Mutating a minibinder against a response regulator receiver protein

The starting design is a 78-residue minibinder that the prediction cannot place reliably anywhere on its target, a response regulator receiver protein from Methanomicrobiaceae. All structures and binding outcomes here are computed, and none has been measured in an experiment.

Target: MSGDVERSADDPVKILIVEDDAIIAMDMEQVLNGKGYKVVGRVDRGEKALDAVEEKKPDIVLMDINIKGSLNGIDVAKMLLNDIHIKVIYVTAYSDVNMKEKAFETEPVGYLIKPVRETELIDMIRQATGGDS

Starting binder: QKLPKEIFEILEEMGKELEEFPIKSVRSAIGYFIVRLEDAGYEESPIYKRLKELKNSNLSKEEKKKELKKIIEEVKNQ

This is the structural model for those sequences.
């Protein structure tokens, strides 16, 4: 009843992980799969992130800022700004206020500082998917 | 106190990945071991205390990697 606008169990929230540290990417994927989310890909550079978004159509992108390639995570997020179905959550080591301000120019759902607690990650994803529909 | 099975498996898998990685990923691995123990409520465990001390130590990255491997082996033997 109250979940008519929420995703069903047979249409899980799809998540793309953009992270160039394999240990961190593996940890996030394990946490998310354990909570019923669908990790549709893990990419380690900005160009691959754009390709994966187009191919996999994720609902949420977990975006590190400092990634390989010519496009950093903020650049990628700028390119996604007008797609109202894709939400960006930054997951990054940068705690600096100036970097955070630059990231927020891309209108992300959230900004999480590594290492991320499981509850922080899951709560942010729930906010992104439960309050906007 | 024994770790939950799920946490032990994650720590063990991360330990395997650490042997194959460039040493510069060691700080990331230590940080994520710490938060997984915090998620499970094991802040009072001896292994948690050792990980916190290791994170803040002045040891080289190579020495931190060696010490982290010892910690993982001790978990396997519990």
């Amino acid at each position: 009843m109250s979940g008519d606008v929420e995703r069903s169990a047979d249409d899980p929230v799809k998540i793309l992980i953009v992270e160039d540290d394999a240990i961190i990417a593996m940890d996030m994927e394990q946490v998310l799969n354990g909570k019923g989310y669908k990790v549709v890909g893990r990419v380690d550079r900005g160009e691959k992130a754009l390709d994966a978004v187009e191919e996999k159509k994720p609902d949420i992108v977990l975006m590190d800022i400092n990634i390989k390639g010519s496009l950093n995570g903020i650049d990628v997020a700028k390119m996604l700004l007008n797609d109202i179905h894709i939400k960006v959550i930054y997951v990054t080591a940068y705690s600096d206020v100036n970097m955070k301000e630059k990231a927020f120019e891309t209108e992300p759902v959230g900004y999480l500082i590594k290492p991320v607690r499981e509850t922080e990650l899951i709560d942010m994803i729930r906010q992104a998917t439960g309050g906007d529909s | 106190q024994k770790l939950p099975k799920e946490i032990f498996e994650i720590l063990e898998e991360m330990g395997k990945e650490l042997e194959e990685f460039p040493i510069k990923s060691v700080r990331s691995a230590i940080g994520y071991f710490i938060v997984r123990l915090e998620d499970a409520g094991y802040e009072e465990s001896p292994i948690y205390k050792r990980l916190k001390e290791l994170k803040n130590s002045n040891l080289s990255k190579e020495e931190k990697k060696k010490e982290l491997k010892k910690i993982i082996e001790e978990v396997k033997n519990q």

Each candidate mutates the current lead, initially this starting design, and is compared with it. All mutations are in the binder.

1. What do p.Glu6Lys, p.Glu9Lys and p.Glu17Ile do to the first helix? They are predicted to strengthen binding, and this candidate becomes the current lead. A definite pose emerges: Lys6 forms a salt bridge with target Glu118, Lys9 grazes target Gln30, and Ile17 rests against target Ala22, Ile23 and Met26. Removing three acids plausibly suits a site that is partly acidic and partly hydrophobic, though no single mutation can take the credit.

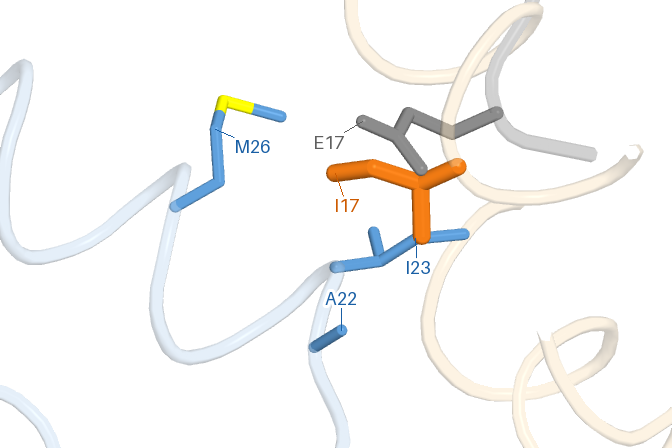
Close-up of p.Glu17Ile with target Ala22, Ile23 and Met26, showing the old side chain in gray, the new one in orange and target residues in blue. Here and below, any dashes link polar atoms that lie close in one sampled model; some don't hold up in repeat predictions, and the text doesn't count them.

2. How do p.Lys6Leu and p.Met14Ser in the first helix fare with p.Ser25Leu in the following loop? The score is essentially unchanged, and the current lead stays. Leu6 trades the salt bridge for contact with target Gln30 and Val31. Ser14 only brushes target Ile23 and Met26, whereas methionine sat against Ile23. Leu25 gives up a hydrogen bond to target Asp21 but lies against it and Ile23. Gains and losses may cancel.

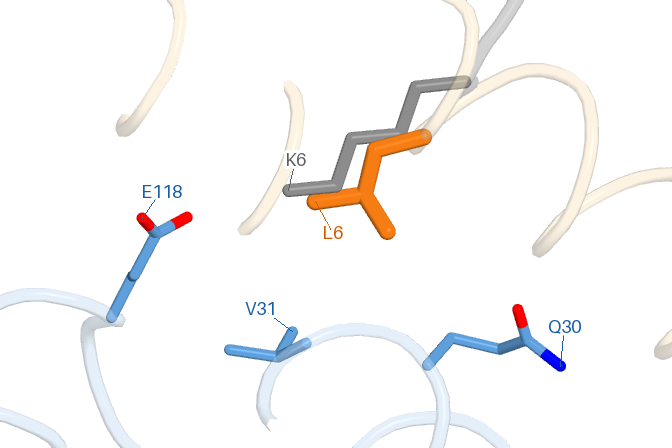
Close-up of p.Lys6Leu with target Gln30, Val31 and Glu118.

3. What follows from p.Ala29Tyr, p.Tyr32Leu, p.Val35Ala and p.Asp39Glu, all in the second helix? The modelled interface deteriorates sharply, leaving no dependable pose. In the current lead, Ala29 touches target Ile23, Tyr32 spans target Ile24, Asp27 and Pro115, Val35 meets target Pro115 and Arg117, and Asp39 pairs with that arginine. Crowding at 29 or lost bulk at 32 and 35 could be responsible.

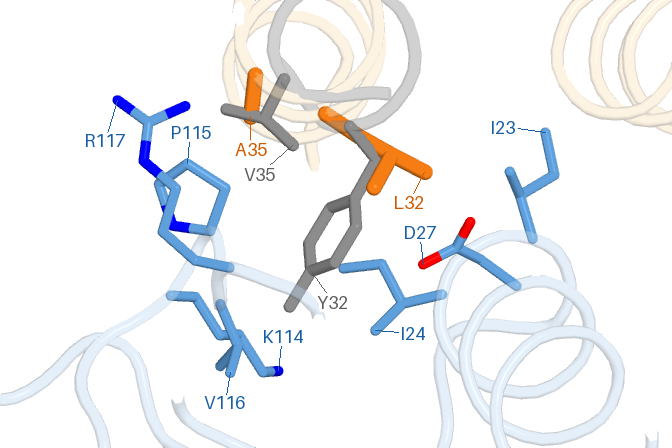
Close-up of p.Tyr32Leu and p.Val35Ala with target Ile24, Asp27, Pro115 and Arg117.

4. What about p.Leu18Val in the first helix, with p.Tyr32Arg and p.Arg36His in the second? The calculation disfavors them, and the placement becomes uncertain. Leu18 had leaned on target Ile23. Arg36 had touched target Val31, formed a salt bridge with target Asp27 and hydrogen-bonded to the backbone of target Val116. Histidine, shorter and mostly neutral, is unlikely to do all that, but the simultaneous loss of the Tyr32 ring clouds the cause.

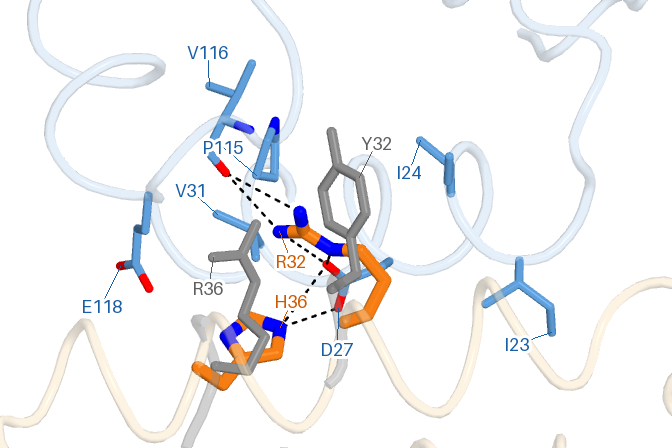
Close-up of p.Tyr32Arg and p.Arg36His with target Ile24, Asp27, Pro115 and Val116.

5. How does the binder respond to p.Ile10His, p.Leu18Ala, p.Tyr32Phe and p.Val35Phe, spread over both helices? They are predicted to impair binding severely. With no settled pose, the contacts of Ile10 with target Gln30 and Leu18 with target Ile23 cannot be followed. Phenylalanine keeps the ring at 32 without its hydroxyl, and adds bulk at 35, where valine met target Pro115 and Arg117. These effects cannot be separated.

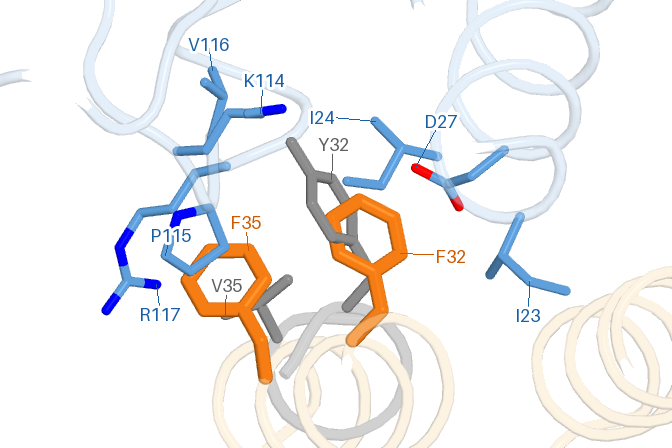
Close-up of p.Tyr32Phe and p.Val35Phe with target Ile24, Asp27, Pro115 and Arg117.

6. What does p.Ala29Asp do alone in the second helix? It is predicted to weaken binding, and the pose becomes unreliable. A methyl group against target Ile23 gives way to a carboxylate in the neighborhood of target Asp21. In this sequence background, a charge beside both a hydrophobic side chain and another acid is probably costly.

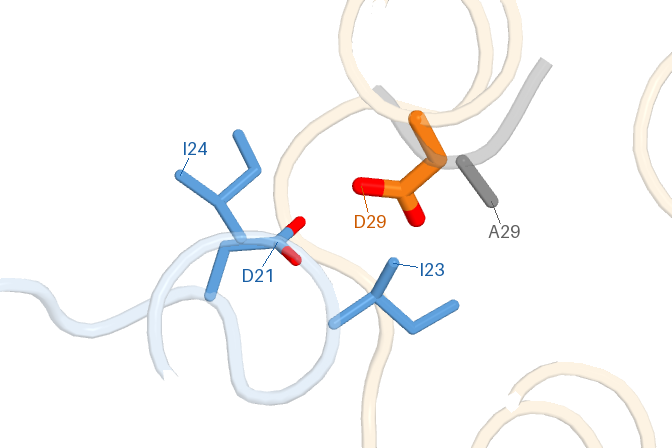
Close-up of p.Ala29Asp with target Asp21, Ile23 and Ile24.

7. Where does p.Ile10Leu in the first helix lead when joined by p.Ser28Asn and p.Asp39His in the second? The candidate is far inferior by the score and has no clear placement. Ile10 had met target Gln30, while Ser28 had hydrogen-bonded to target Asp21 and nestled against target Ile24. Asparagine may fit that space poorly, and histidine at 39 removes the acid that paired with target Arg117.

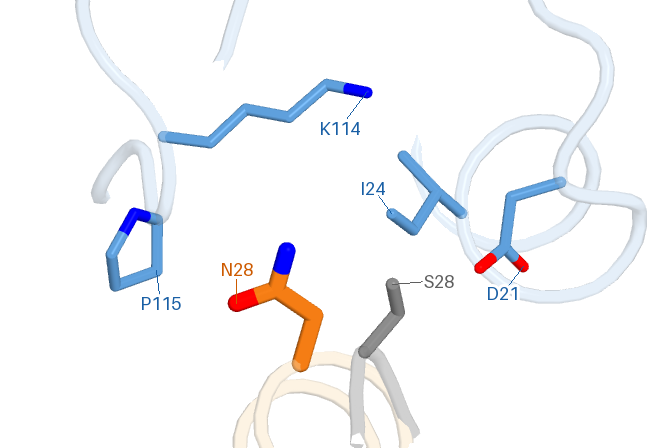
Close-up of p.Ser28Asn with target Asp21, Ile24, Lys114 and Pro115.

8. What is the effect of p.Tyr32Lys by itself, in the second helix? The calculation strongly disfavors it and no longer settles on a pose. Lysine could in principle pair with target Asp27, but it lacks the broad, rigid ring that also covered target Ile24 and Pro115. This single mutation shows that position 32 matters and suggests that a complementary charge cannot replace tyrosine's fit.

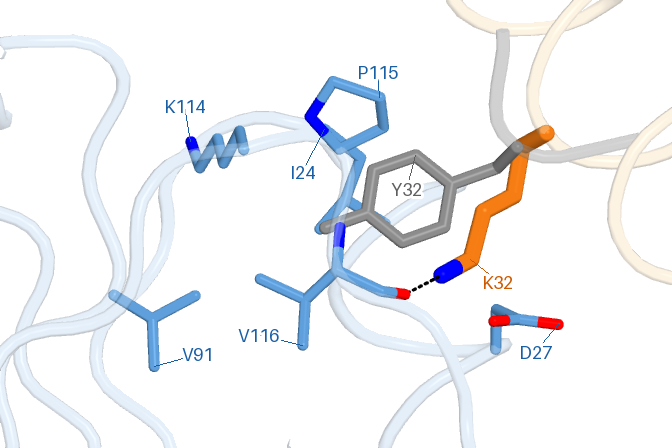
Close-up of p.Tyr32Lys with target Ile24, Asp27, Lys114 and Pro115.

9. What comes of p.Leu18Lys, p.Phe21Leu, p.Ser28Asp and p.Tyr32Arg, running from the first helix through the loop into the second? Predicted binding weakens greatly, and the binder's position is unresolved. Leu18 and Phe21 had supplied nonpolar contacts to target Ile23 and Ala22, respectively. Asp28 puts an acid where serine hydrogen-bonded to target Asp21, and the ring at 32 is gone. Any of these could contribute.

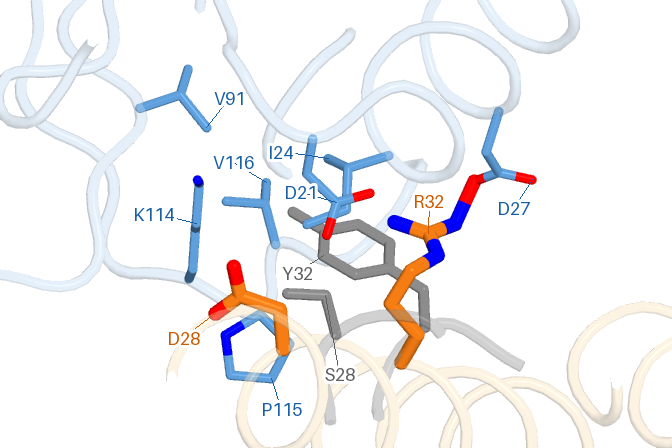
Close-up of p.Tyr32Arg and p.Ser28Asp with target Asp21, Ile24, Asp27 and Pro115.

10. How does p.Gly31Leu, alone in the second helix, compare? It is predicted to improve binding, and the candidate becomes the current lead. Gly31 only skimmed target Pro115, and Leu31 makes no consistent target contact, so the contacts do not explain the gain. Leucine favors helices much more than glycine does and may steady the segment bearing Tyr32.

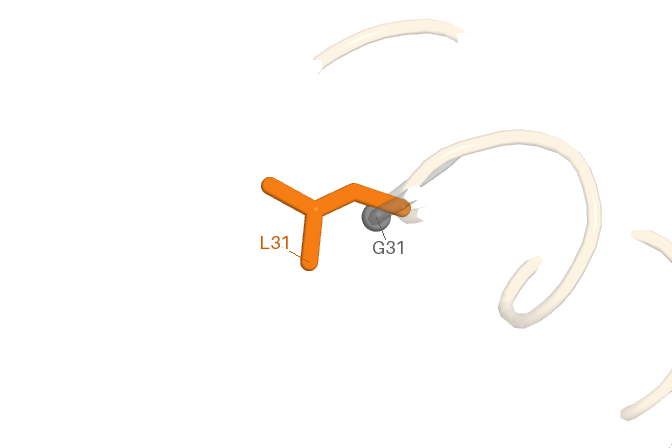
Close-up of p.Gly31Leu, with no target residue near enough to be drawn.

11. What happens with p.Lys6Glu and p.Ile10Gly in the first helix and p.Tyr32Arg in the second? The modelled interface deteriorates greatly, with no trustworthy pose remaining. Lys6 had been near the like-charged target Lys35 but paired with target Glu118, which glutamate would repel. Glycine removes the side chain that now touches target Met26 and Gln30 and may loosen the helix. Losing Tyr32 could itself account for much of the drop.

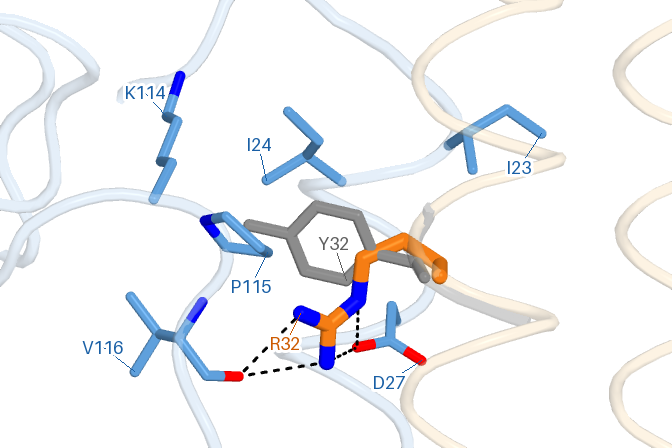
Close-up of p.Tyr32Arg with target Ile24, Asp27, Lys114 and Pro115.

12. What results from p.Ile10Leu in the first helix, plus p.Ala29Asp and p.Asp39Glu in the second? The score is far inferior, and the binder cannot be placed with confidence. Two mutations are conservative, reshaping the side chain against target Met26 and Gln30 and lengthening the acid that engaged target Arg117 and the Glu118 backbone. Asp29, which replaces the alanine against target Ile23, is a suspect given candidate 6, but is not isolated here.

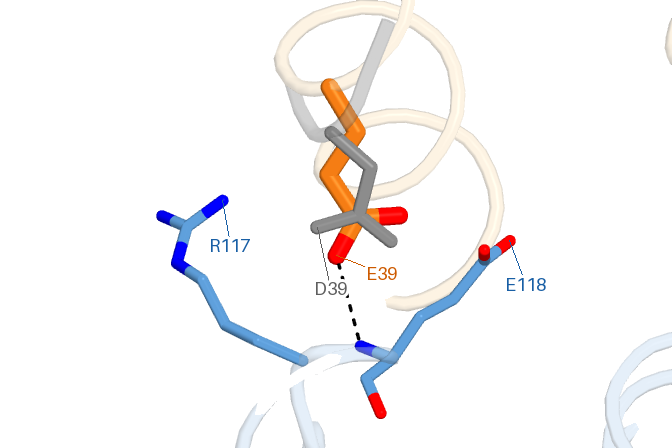
Close-up of p.Asp39Glu with target Arg117 and Glu118.

13. How do p.Ile10Gly, p.Tyr32Asp and p.Val35Ile fare across the two helices? They are predicted to impair binding heavily, and no firm pose emerges. Position 10 loses its reach to target Met26 and Gln30, and a short acid replaces the ring beside target Asp27, inviting repulsion. These changes obscure any effect of the extra carbon at 35, beside target Pro115 and Arg117.

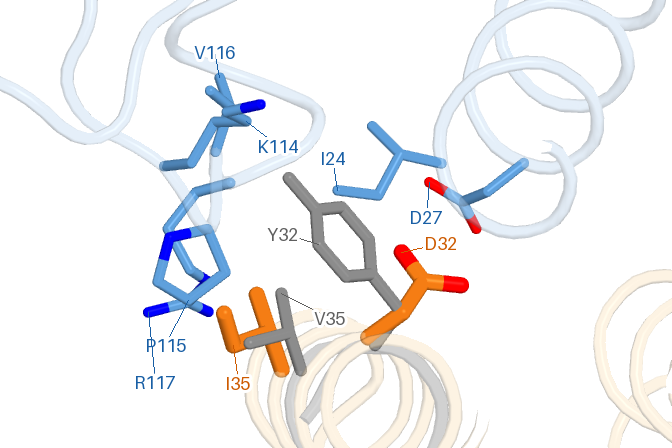
Overlaid close-up of p.Tyr32Asp and p.Val35Ile with target Ile24, Asp27, Pro115 and Arg117.

14. What of p.Ile17Gln in the first helix, with p.Tyr32Trp and p.Asp39Asn in the second? This combination is strongly disfavored by the calculation, and its placement is doubtful. Glutamine brings polarity to the contact with target Ala22, Ile23 and Met26, while asparagine removes the charge that paired with target Arg117. Tryptophan remains aromatic but may be the wrong shape for tyrosine's place.

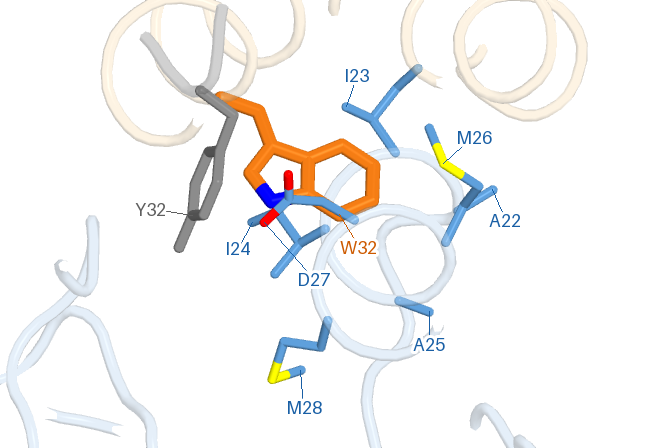
Overlaid close-up of p.Tyr32Trp with target Ile23, Ile24, Met26 and Asp27.

15. What do p.Ile10Leu, p.Ala29Asp and p.Asp39Glu in the helices do alongside p.Ile23Glu in the loop? The modelled interface improves greatly, and this candidate becomes the current lead. Leu10 lies against target Met26 and Asp27. Glu39 keeps the hydrogen bond to the target Glu118 backbone and touches target Arg117 without the former salt bridge. Asp29 sits near the like-charged target Asp21, but binder Lys24 now pairs with that target acid, perhaps easing the repulsion. Binder Glu13 gains contact with target Ile23, and Leu31 with target Pro115, while Lys6 loses its salt bridge and Ile17 leaves target Ala22 and Met26. Only p.Ile23Glu separates this candidate from candidate 12, so it makes the difference in this background. Neither residue at binder position 23 steadily touches the target, which suggests an indirect effect, possibly on loop shape.

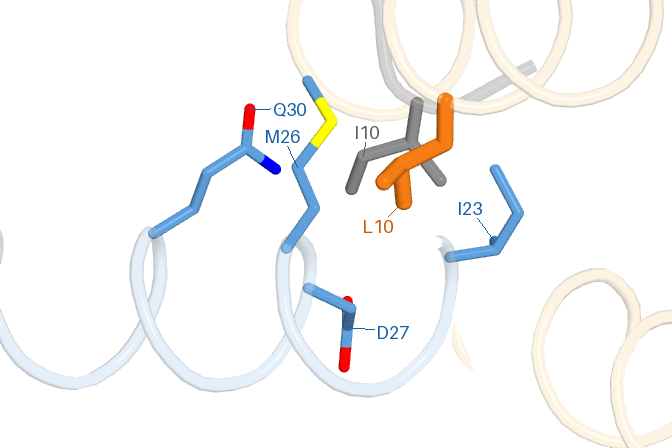
Overlaid close-up of p.Ile10Leu with target Ile23, Met26, Asp27 and Gln30.

16. What follows when p.Lys9Glu, p.Ile17Glu, p.Asp29Ala and p.Glu39Asp restore four starting residues in the helices? They are predicted to weaken binding greatly, so the current lead stays. Glu9 still grazes target Gln30, and Glu17 sets a charge against the hydrophobic target Ile23. Ala29 regains contact with that isoleucine, Asp39 its salt bridge with target Arg117, and Ser28 its hydrogen bond to target Asp21. However, Leu10 leaves target Met26, Glu13 leaves target Ile23, and Lys24 parts from target Asp21. The restored contacts apparently do not offset these losses and the added acids on the first helix.

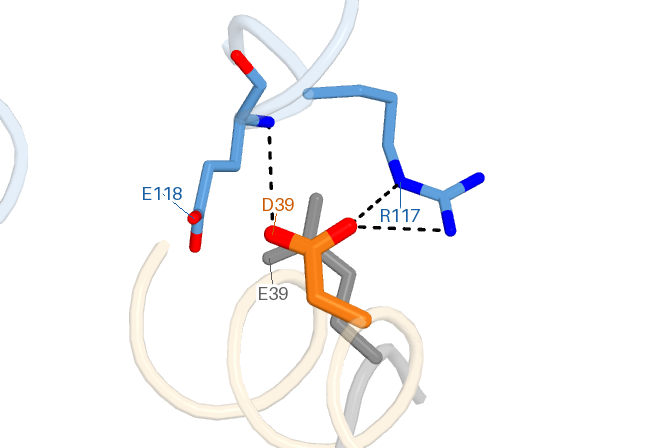
Close-up of p.Glu39Asp with target Arg117 and Glu118.

Candidate 15 is the best overall, far superior to the start by the score and with a confidently predicted interface. It carries p.Glu6Lys, p.Glu9Lys, p.Ile10Leu, p.Glu17Ile, p.Ile23Glu, p.Ala29Asp, p.Gly31Leu and p.Asp39Glu.

Final binder: QKLPKKIFKLLEEMGKILEEFPEKSVRSDILYFIVRLEEAGYEESPIYKRLKELKNSNLSKEEKKKELKKIIEEVKNQ

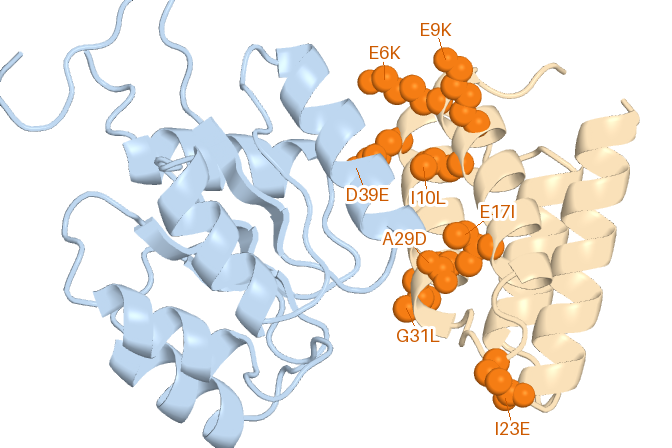
The whole final complex, with the target pale blue, the binder pale orange and side chains that differ from the start as orange spheres.

The predictions favor a binder that covers the target's hydrophobic Ile23 and Met26 with nonpolar side chains, here Leu10, Met14, Ile17 and Phe33, and rests Leu31 and Val35 against target Pro115. The best-supported preference is tyrosine at binder position 32, which in the final model touches target Ile24, Lys114 and Pro115 and hydrogen-bonds to the Val116 backbone. Every candidate replacing it is disfavored, although only lysine was tried alone.

Around this core, the final model pairs opposite charges: binder Lys24 with target Asp21, Arg36 with target Asp27 and Glu118, and Glu38 with target Arg117. An acid at binder position 39 reaches the target Glu118 backbone. The predictions also favor leucine over glycine at 31 and, alongside Leu10, Asp29 and Glu39, glutamate at 23, both probably for indirect reasons. They argue against replacing Tyr32 or adding Asp29 on its own and, less certainly, against glycine at 10, removing the charge at 36 or 39, or returning acids to 9 and 17.